# Side-chain substitutions in a minibinder against PriA

The target is the replication restart DNA helicase PriA, possibly a single domain of it.

Target sequence: MKRFEDEGAYKYNFYAVLRRGEQVDVKCKHCDGHAFIVKENDHLVWKCSQCYTHRIQETEYQYNAKNNCVRCERWFNVEVTDEKKIPHKSSHIECPHCGTVNHVELHKKPAYSGYYPDIRDGRDPVFDMELYFLDYVRGKVVWAVNREHLNYLISYISADLRVKPGNIPLKTASHTIPAYIKNAKNRELVIRTLTKLQHTTG

Starting minibinder sequence: MDILERLRRRYAPKGYRVKELDEGDPLVVMYNPETGFSLVIPLDDVNAADYDPNRPDFADVDELIRAIDDYLRDN

Computed backbone of the complex, before any changes:
Amino acid sequence: MKRFEDEGAYKYNFYAVLRRGEQVDVKCKHCDGHAFIVKENDHLVWKCSQCYTHRIQETEYQYNAKNNCVRCERWFNVEVTDEKKIPHKSSHIECPHCGTVNHVELHKKPAYSGYYPDIRDGRDPVFDMELYFLDYVRGKVVWAVNREHLNYLISYISADLRVKPGNIPLKTASHTIPAYIKNAKNRELVIRTLTKLQHTTG
Amino acid sequence: MDILERLRRRYAPKGYRVKELDEGDPLVVMYNPETGFSLVIPLDDVNAADYDPNRPDFADVDELIRAIDDYLRDN
Repeated sequence: MKRFEDEGAYKYNFYAVLRRGEQVDVKCKHCDGHAFIVKENDHLVWKCSQCYTHRIQETEYQYNAKNNCVRCERWFNVEVTDEKKIPHKSSHIECPHCGTVNHVELHKKPAYSGYYPDIRDGRDPVFDMELYFLDYVRGKVVWAVNREHLNYLISYISADLRVKPGNIPLKTASHTIPAYIKNAKNRELVIRTLTKLQHTTG
Repeated sequence: MDILERLRRRYAPKGYRVKELDEGDPLVVMYNPETGFSLVIPLDDVNAADYDPNRPDFADVDELIRAIDDYLRDN
């Protein structure tokens, strides 16, 4: 077996899982029970299976002025953050290319930077909830977003133990498992921990 | 140059692999196997009329790259 590539980093990323209609398992903010993050229509929600709390992601908005400049004819699309301009449906905006003032309609849309962060330190990037499948190996957090991801990690790391150290990109779960797993003993500790999580009911 | 190629040119030298995921719903994952850091760019959300790789002054792609650079620097 040559070098493994971590397909899991692409497949079990927070946003990718939710876009497929799958769930992210988390600990409930209220009762610490088994909860789930899912995508419903255009919003993320989390639901607790124990206390039945149900919360929807709050939407934040941003405003953009976009047009071809009336003078230089260059396209521009600028975020408007000036609170004095936002209450109006249109505003006077300087072209970022030539400085000519344009009277431009403001476009309101959900706030987003064009990218979505992934899980960090075992917490989701939207609700800041701790993942349900989470434990520690030598003081470092290890986690999986759901049961399918957990099973993938166990299988992948188990296969990795059969290959000599030093030639493996052993970061298969580095966004879910600490980067210091450089010897077989650390990998065995990770597998044991993940297997324990696998037997968690919920 | 399309947005996927721009991302690869900028971030591959920094150790990121840039992969289009899910053929039916265009989604780009940027993943650094050395740090374990990743983020997702849904191309259908960014591929509005505001993105044209042949327009040298369109700001949305540059703004996206600056936002990603800031995020990666801070994290």

All structures and outcomes here are computed predictions, untested by experiment.

## Round 1: F37D/I41M/R55Q

In the binder's third strand, F37 packs against target R120 and I41 against target Y115, while the binder's loop residue R55 rests on target W75. Replacing all three is predicted to be harmful, and the starting design stays. No reliable binding arrangement emerges. Lost packing may be responsible, but the substitutions cannot be judged separately.

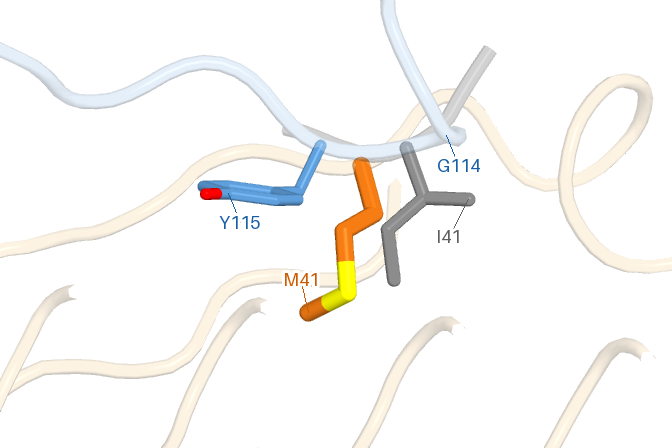
I41M near target G114 and Y115, with the old side chain gray, the new one orange and target residues blue. Dashes in these pictures mark polar contacts in a single prediction; the discussion ignores those that don't recur across predictions.

## Round 2: F37I/P42N/I68L

Besides F37 on target R120, this round changes third-strand P42, which lies against target Y112 and Y116, and second-helix I68, which meets target Y115. The combination is predicted to be helpful, and all three substitutions are carried forward.

I37 and L68 keep their predecessors' partners, whereas N42 only grazes its two tyrosines. The binder shifts: its S38 gains packing on target D118, its L39 loosens from target Y115, and its D50 loses a hydrogen bond to target N77. The new seating may suit the strand better, though no single substitution can be credited.

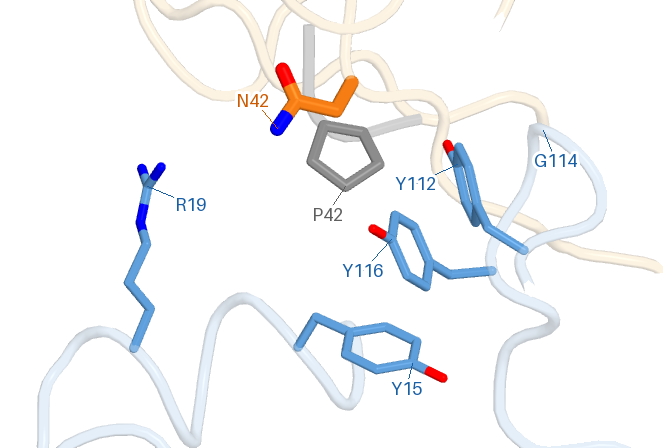
P42N among target Y15, R19, Y112, G114 and Y116.

## Round 3: S38D

Binder S38, in the third strand, pairs backbone to backbone with target D118, makes a further hydrogen bond to it and packs against it. Aspartate here is predicted to be very harmful and is not kept. The binder no longer docks convincingly, probably because a small hydrogen-bond donor has become a negative charge beside another carboxylate.

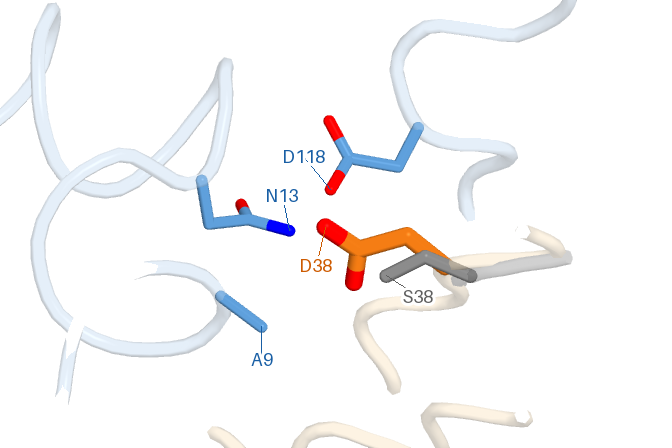
S38D near target A9, N13 and D118, with the variant laid onto the earlier design's pose.

## Round 4: R17H/L21Y/L39K

The binder's first-strand R17 contacts target H175, its loop residue L21 covers target Y10 and A16, and its third-strand L39 brushes target Y115 through D118. The prediction for this trio is strongly harmful, so it is dropped. The placement of the binder becomes uncertain. Extra bulk at 21 or a charge replacing leucine at 39 could each contribute.

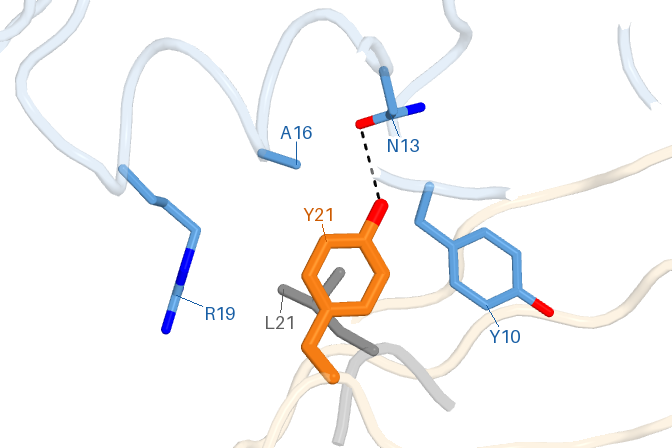
L21Y near target Y10, N13, A16 and R19.

## Round 5: K19F/G36I/S38K

Binder K19, in the first strand, forms a salt bridge with target E7 and packs on target Y10. In the binder's third strand, G36 has no lasting target contact and S38 holds target D118. Together the substitutions are predicted to be severely harmful and are discarded, with no dependable complex to inspect. Lysine might seem a natural partner for D118, but its length may not fit beside paired backbones. The other two changes could equally be responsible.

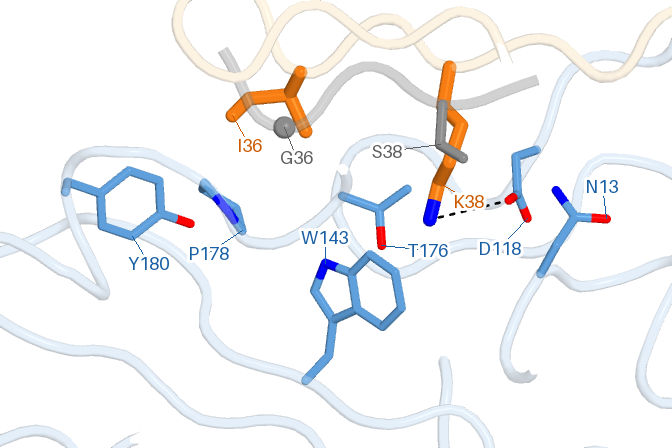
S38K and G36I with target N13, D118, W143, T176, P178 and Y180.

## Round 6: D25N/D57S/L64M

Two binder loop aspartates make salt bridges, D25 with target R19 and D57 with target K109, and D57 also has a backbone hydrogen bond to target N77. Binder L64, in the second helix, sits against target G114. This set is predicted to be harmful, and the best design so far stands. Docking is unreliable, plausibly because two charge pairs disappear at once, although methionine's part is unknown.

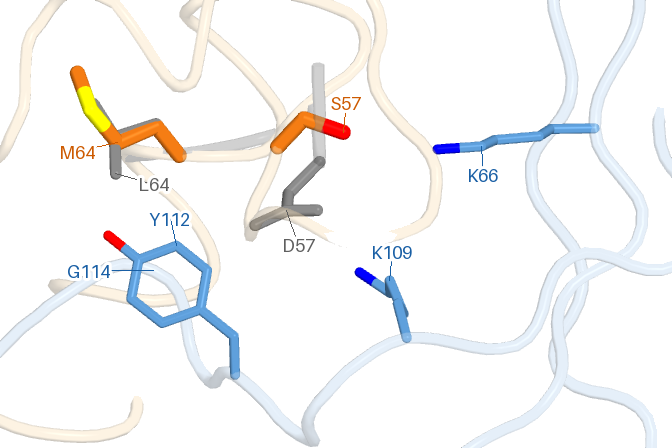
D57S and L64M near target K66, K109, Y112 and G114, with the variant laid onto the earlier design's pose.

## Round 7: R17V/K19V/D52V

Valine replaces three charged binder residues: R17, which lies on target H175; K19, which meets target E7 and Y10; and loop residue D52, which skims target W75. The change is predicted to be highly harmful and is set aside. No clear binding mode remains. Stripping several charges could upset either the fold or the interface, and the result says little about any one valine.

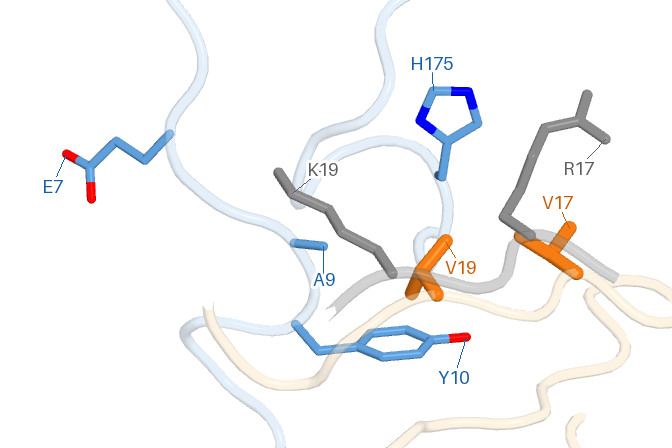
K19V and R17V near target E7, A9, Y10 and H175.

## Round 8: L39W/V40F/P53I

Binder V40 packs against target Y15 and pairs its backbone with target Y116. Its strand neighbor L39 lightly touches target Y115 through D118, and the binder's loop residue P53 grazes target W75. These substitutions are predicted to be very harmful and go no further. The complex is poorly defined, perhaps because two adjacent aromatic rings crowd the strand where it must approach the target backbone.

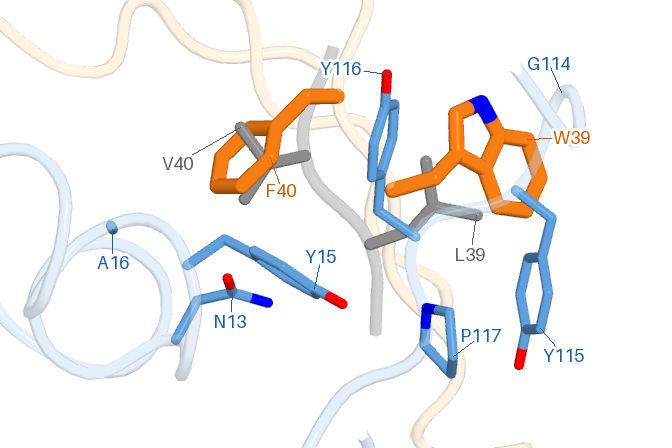
V40F and L39W with target N13, Y15, A16 and G114 through P117.

## Round 9: L39Y

Now binder L39, with its light contact along target Y115 through D118, changes alone. Tyrosine is predicted to be strongly harmful, so leucine stays. Again no credible docking results. Since the variants carrying lysine or tryptophan here also fared badly, leucine may supply a compact hydrophobic shape that supports the strand. Slight target contact does not make a position free to vary.

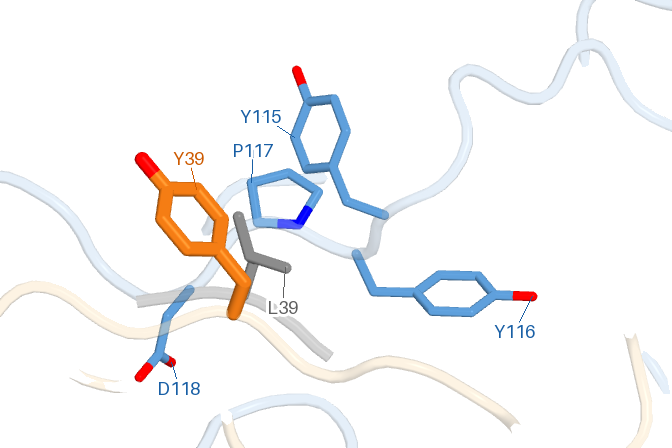
L39Y beside target Y115, Y116, P117 and D118.

## Round 10: P53D

The binder's loop residue P53 has only glancing contact with target W75. Aspartate is predicted to be harmless but brings no clear gain, and proline is retained. D53 just reaches target H107, while binder L39 regains packing on target Y115. Trading one marginal contact for another probably matters little at this edge of the interface.

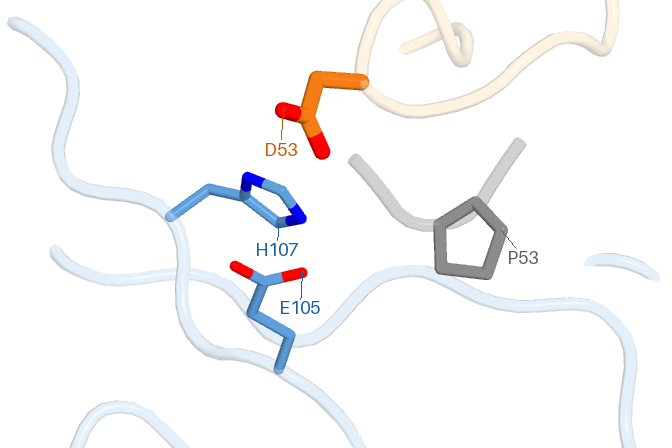
P53D near target E105 and H107, with the old binder laid onto the new pose.

## Round 11: V40L

Third-strand binder residue V40 rests on target Y15 and shares a backbone hydrogen bond with target Y116. Lengthening it to leucine is predicted to be helpful, and this variant becomes the best design so far.

L40 preserves the backbone bond and packs against target N13 and Y116, while binder V29 also gains contact with target N13. One extra carbon and a more distant branch point likely let the side chain fill the available space without disturbing the strand pairing.

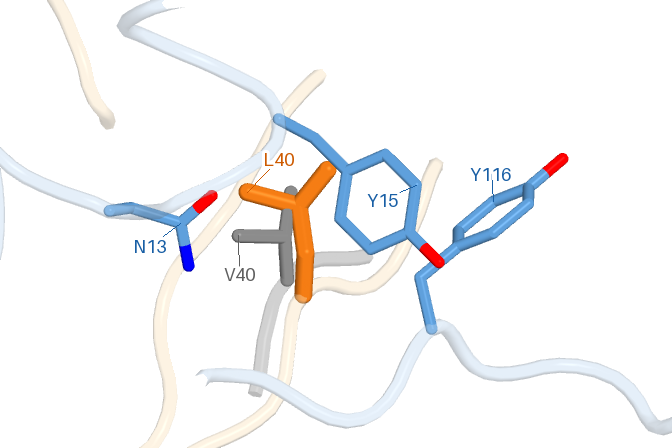
V40L among target N13, Y15 and Y116.

## Round 12: K19V

At this stage binder K19 packs on target Y10 but no longer shows its salt bridge to target E7. Valine, introduced alone, is predicted to be helpful and is carried forward.

V19 packs against both target D6 and Y10. Nearby, binder R17 gains salt bridges to target E5 and D6, although it also approaches the like charge of target R3. Binder Y31 loses hydrogen bonds to the backbone of target S174 and H175. A short, strand-favoring side chain may let the first strand settle against the target helix. The same substitution was part of round 7, which shows how a combination can conceal a useful change.

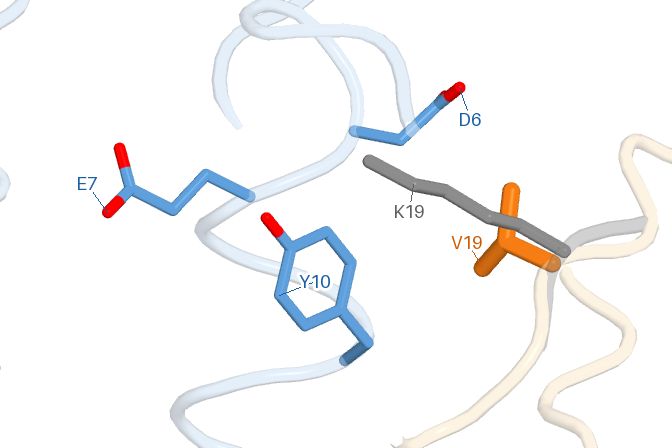
K19V near target D6, E7 and Y10.

## Round 13: V46F

Binder V46 lies in a loop and makes no persistent target contact. With phenylalanine the predicted effect is neutral, and the substitution is not adopted. F46 reaches target G114, and the binder shifts so that its L39 and L64 pack on target Y115. Binder R17 leaves target E5 and D6, along with the unfavorable neighbor R3. Gains and losses may roughly cancel.

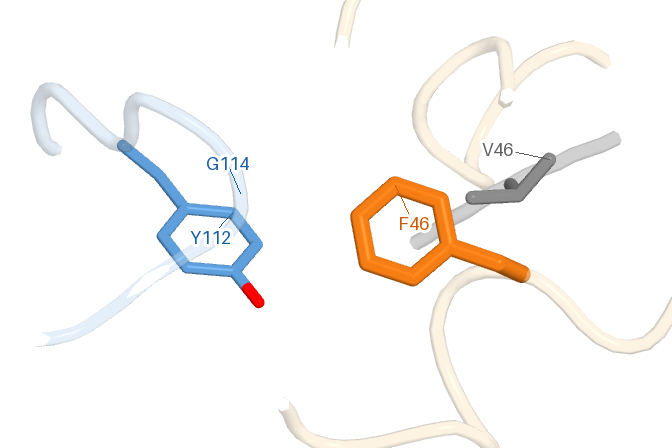
V46F near target Y112 and G114.

## Round 14: F58E

The binder's loop residue F58 packs against target G114. Glutamate in its place is predicted to be harmful, so phenylalanine remains.

E58 finds no steady partner, and the binder moves. Its R17 salt bridges vanish, while its Y31, P33 and D45 make new contacts with target T176, A179 and Y116, respectively. Glycine leaves backbone exposed for a flat ring to cover, a role that a flexible, charged side chain probably fills poorly.

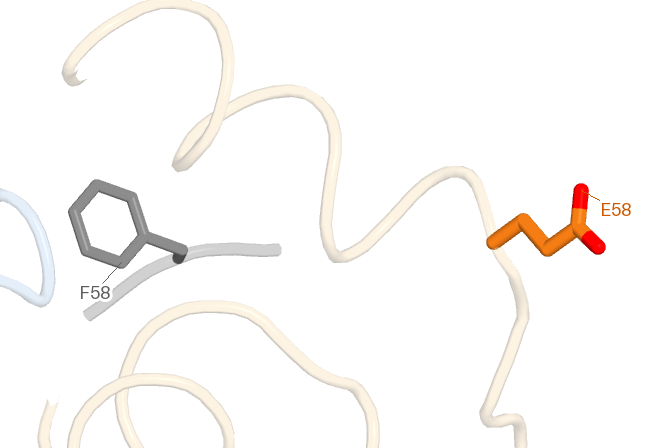
F58E, with the old binder laid onto the new pose and no target residue close enough to be drawn.

## Round 15: N47L

Binder N47 is a loop residue without a stable target partner. Leucine here is predicted to be severely harmful and is rejected.

L47 has no stable partner either, yet the binder shifts. Its R17 salt bridges are lost, while its L39 packs on target Y115 and its N75 hydrogen-bonds to target R120. These contacts do not explain the size of the effect, since the same bridges were lost harmlessly in round 13. Asparagine may help shape the loop.

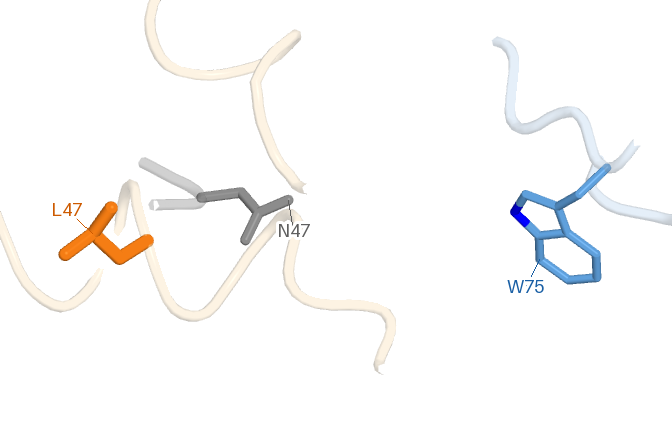
N47L with target W75.

## Round 16: L27F/D45P/Y51N

Binder L27, in the second strand, packs on target R19. Among the binder's loop residues, D45 hydrogen-bonds to and packs on target Y112, and Y51 lies against target W75. The three replacements are predicted to be very harmful, leaving the best design so far unchanged.

F27 meets target Y116 instead, and neither P45 nor N51 holds a target contact. The displaced binder gains some contacts, including its P33 backbone with target A179, but loses its R17 salt bridges. Releasing two loop contacts with aromatic residues is a plausible cause, though their shares cannot be separated from that of F27.

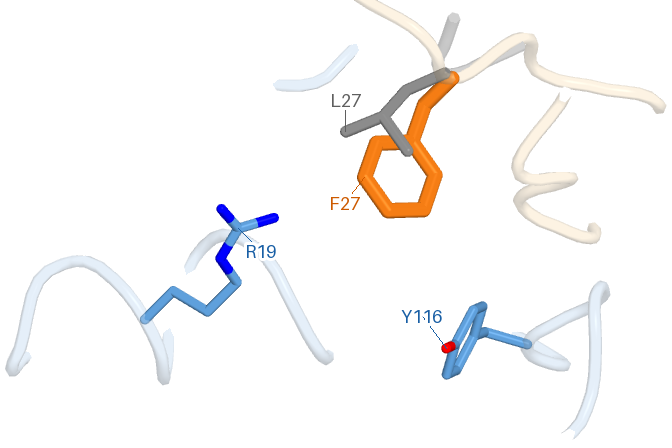
L27F near target R19 and Y116, with the old binder laid onto the new pose.

## Round 17: L21R/D57Q/A59Y

All three binder positions lie in loops. L21 packs on target Y10 and A16 and has a backbone hydrogen bond to target K2, D57 engages target N77 and K109, and A59 sits on target W75. The set is predicted to be harmful and is not retained.

R21 and Y59 make no sustained target contact, and Q57 only brushes its former partners. The binder shifts, losing its R17 salt bridges and gaining contacts with target Y115, L170 and A179. Larger side chains may fit these sites poorly, and neutral glutamine cannot replace the charge pair with K109.

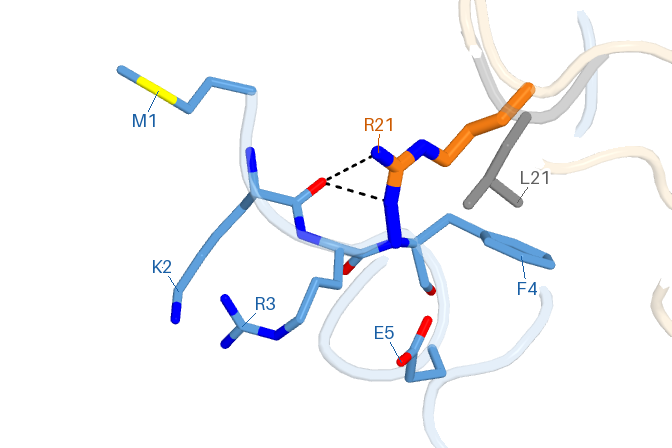
L21R near target M1 through E5, with the old binder laid onto the new pose.

## Round 18: L40F

Binder L40 now packs between target Y15 and Y116 and maintains the backbone bond to the latter. Enlarging it to phenylalanine is predicted to be strongly harmful, so leucine is kept.

The backbone bond survives, but F40 packs against target Y10 and N13 instead. The binder shifts, bringing its A67 onto target Y115 and breaking its R17 salt bridges. Taken with valine and leucine, this suggests a site of limited size and shape that a rigid ring cannot occupy in the same way.

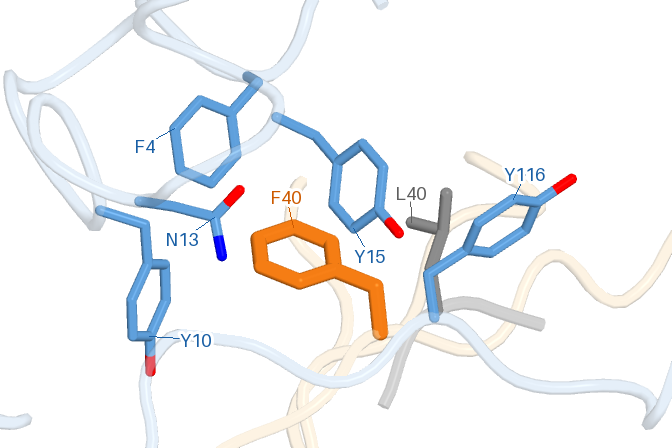
L40F among target F4, Y10, N13, Y15 and Y116.

## What the predictions favor against PriA

The best design overall comes from round 12 and carries K19V/F37I/V40L/P42N/I68L. It is predicted to be a large improvement on the start, with a confidently modelled interface.

Final minibinder sequence: MDILERLRRRYAPKGYRVVELDEGDPLVVMYNPETGISLLINLDDVNAADYDPNRPDFADVDELIRALDDYLRDN

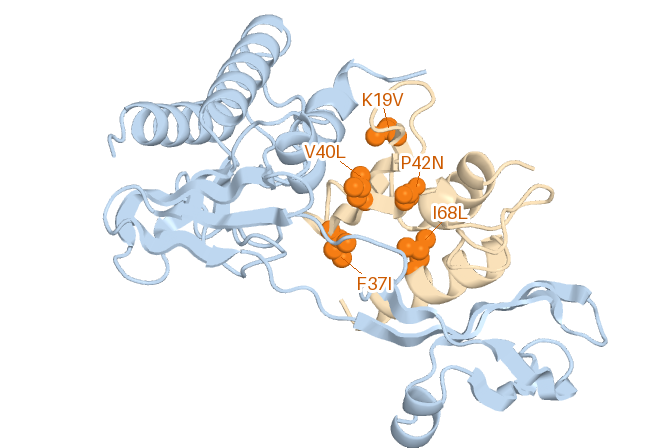
The final complex, with the target pale blue, the binder pale orange and side chains that differ from the start as orange spheres.

The predictions favor a binder strand paired with the backbone of target Y116 and D118. Along it, they prefer small, neutral serine at 38, leucine at 39, and leucine over valine or phenylalanine at 40. Binder I37 packs on target R120 at one end of this strand, while the helix residues L68 and Y71 cover target Y115.

Against the target helix bearing D6, A9 and Y10, the favored binder surface is largely hydrophobic: V19, L21, V29 and Y31. Complementary charges surround it, with binder R17 facing target E5 and D6, D22 facing target K2, and D25 facing target R19. In the long binder loop, the predictions favor an aromatic F58 over target G114 and asparagine at 47. The best design also keeps binder D45 on target Y112, D57 on target K109, and Y51 and A59 on target W75, although these were changed only in combination.

The predictions argue against aspartate at binder position 38, aromatic bulk at 39 or 40, glutamate at 58 and leucine at 47. Binder positions 46 and 53 each tolerate the one alternative tried, but a position's lack of target contact is no assurance that it can be changed safely.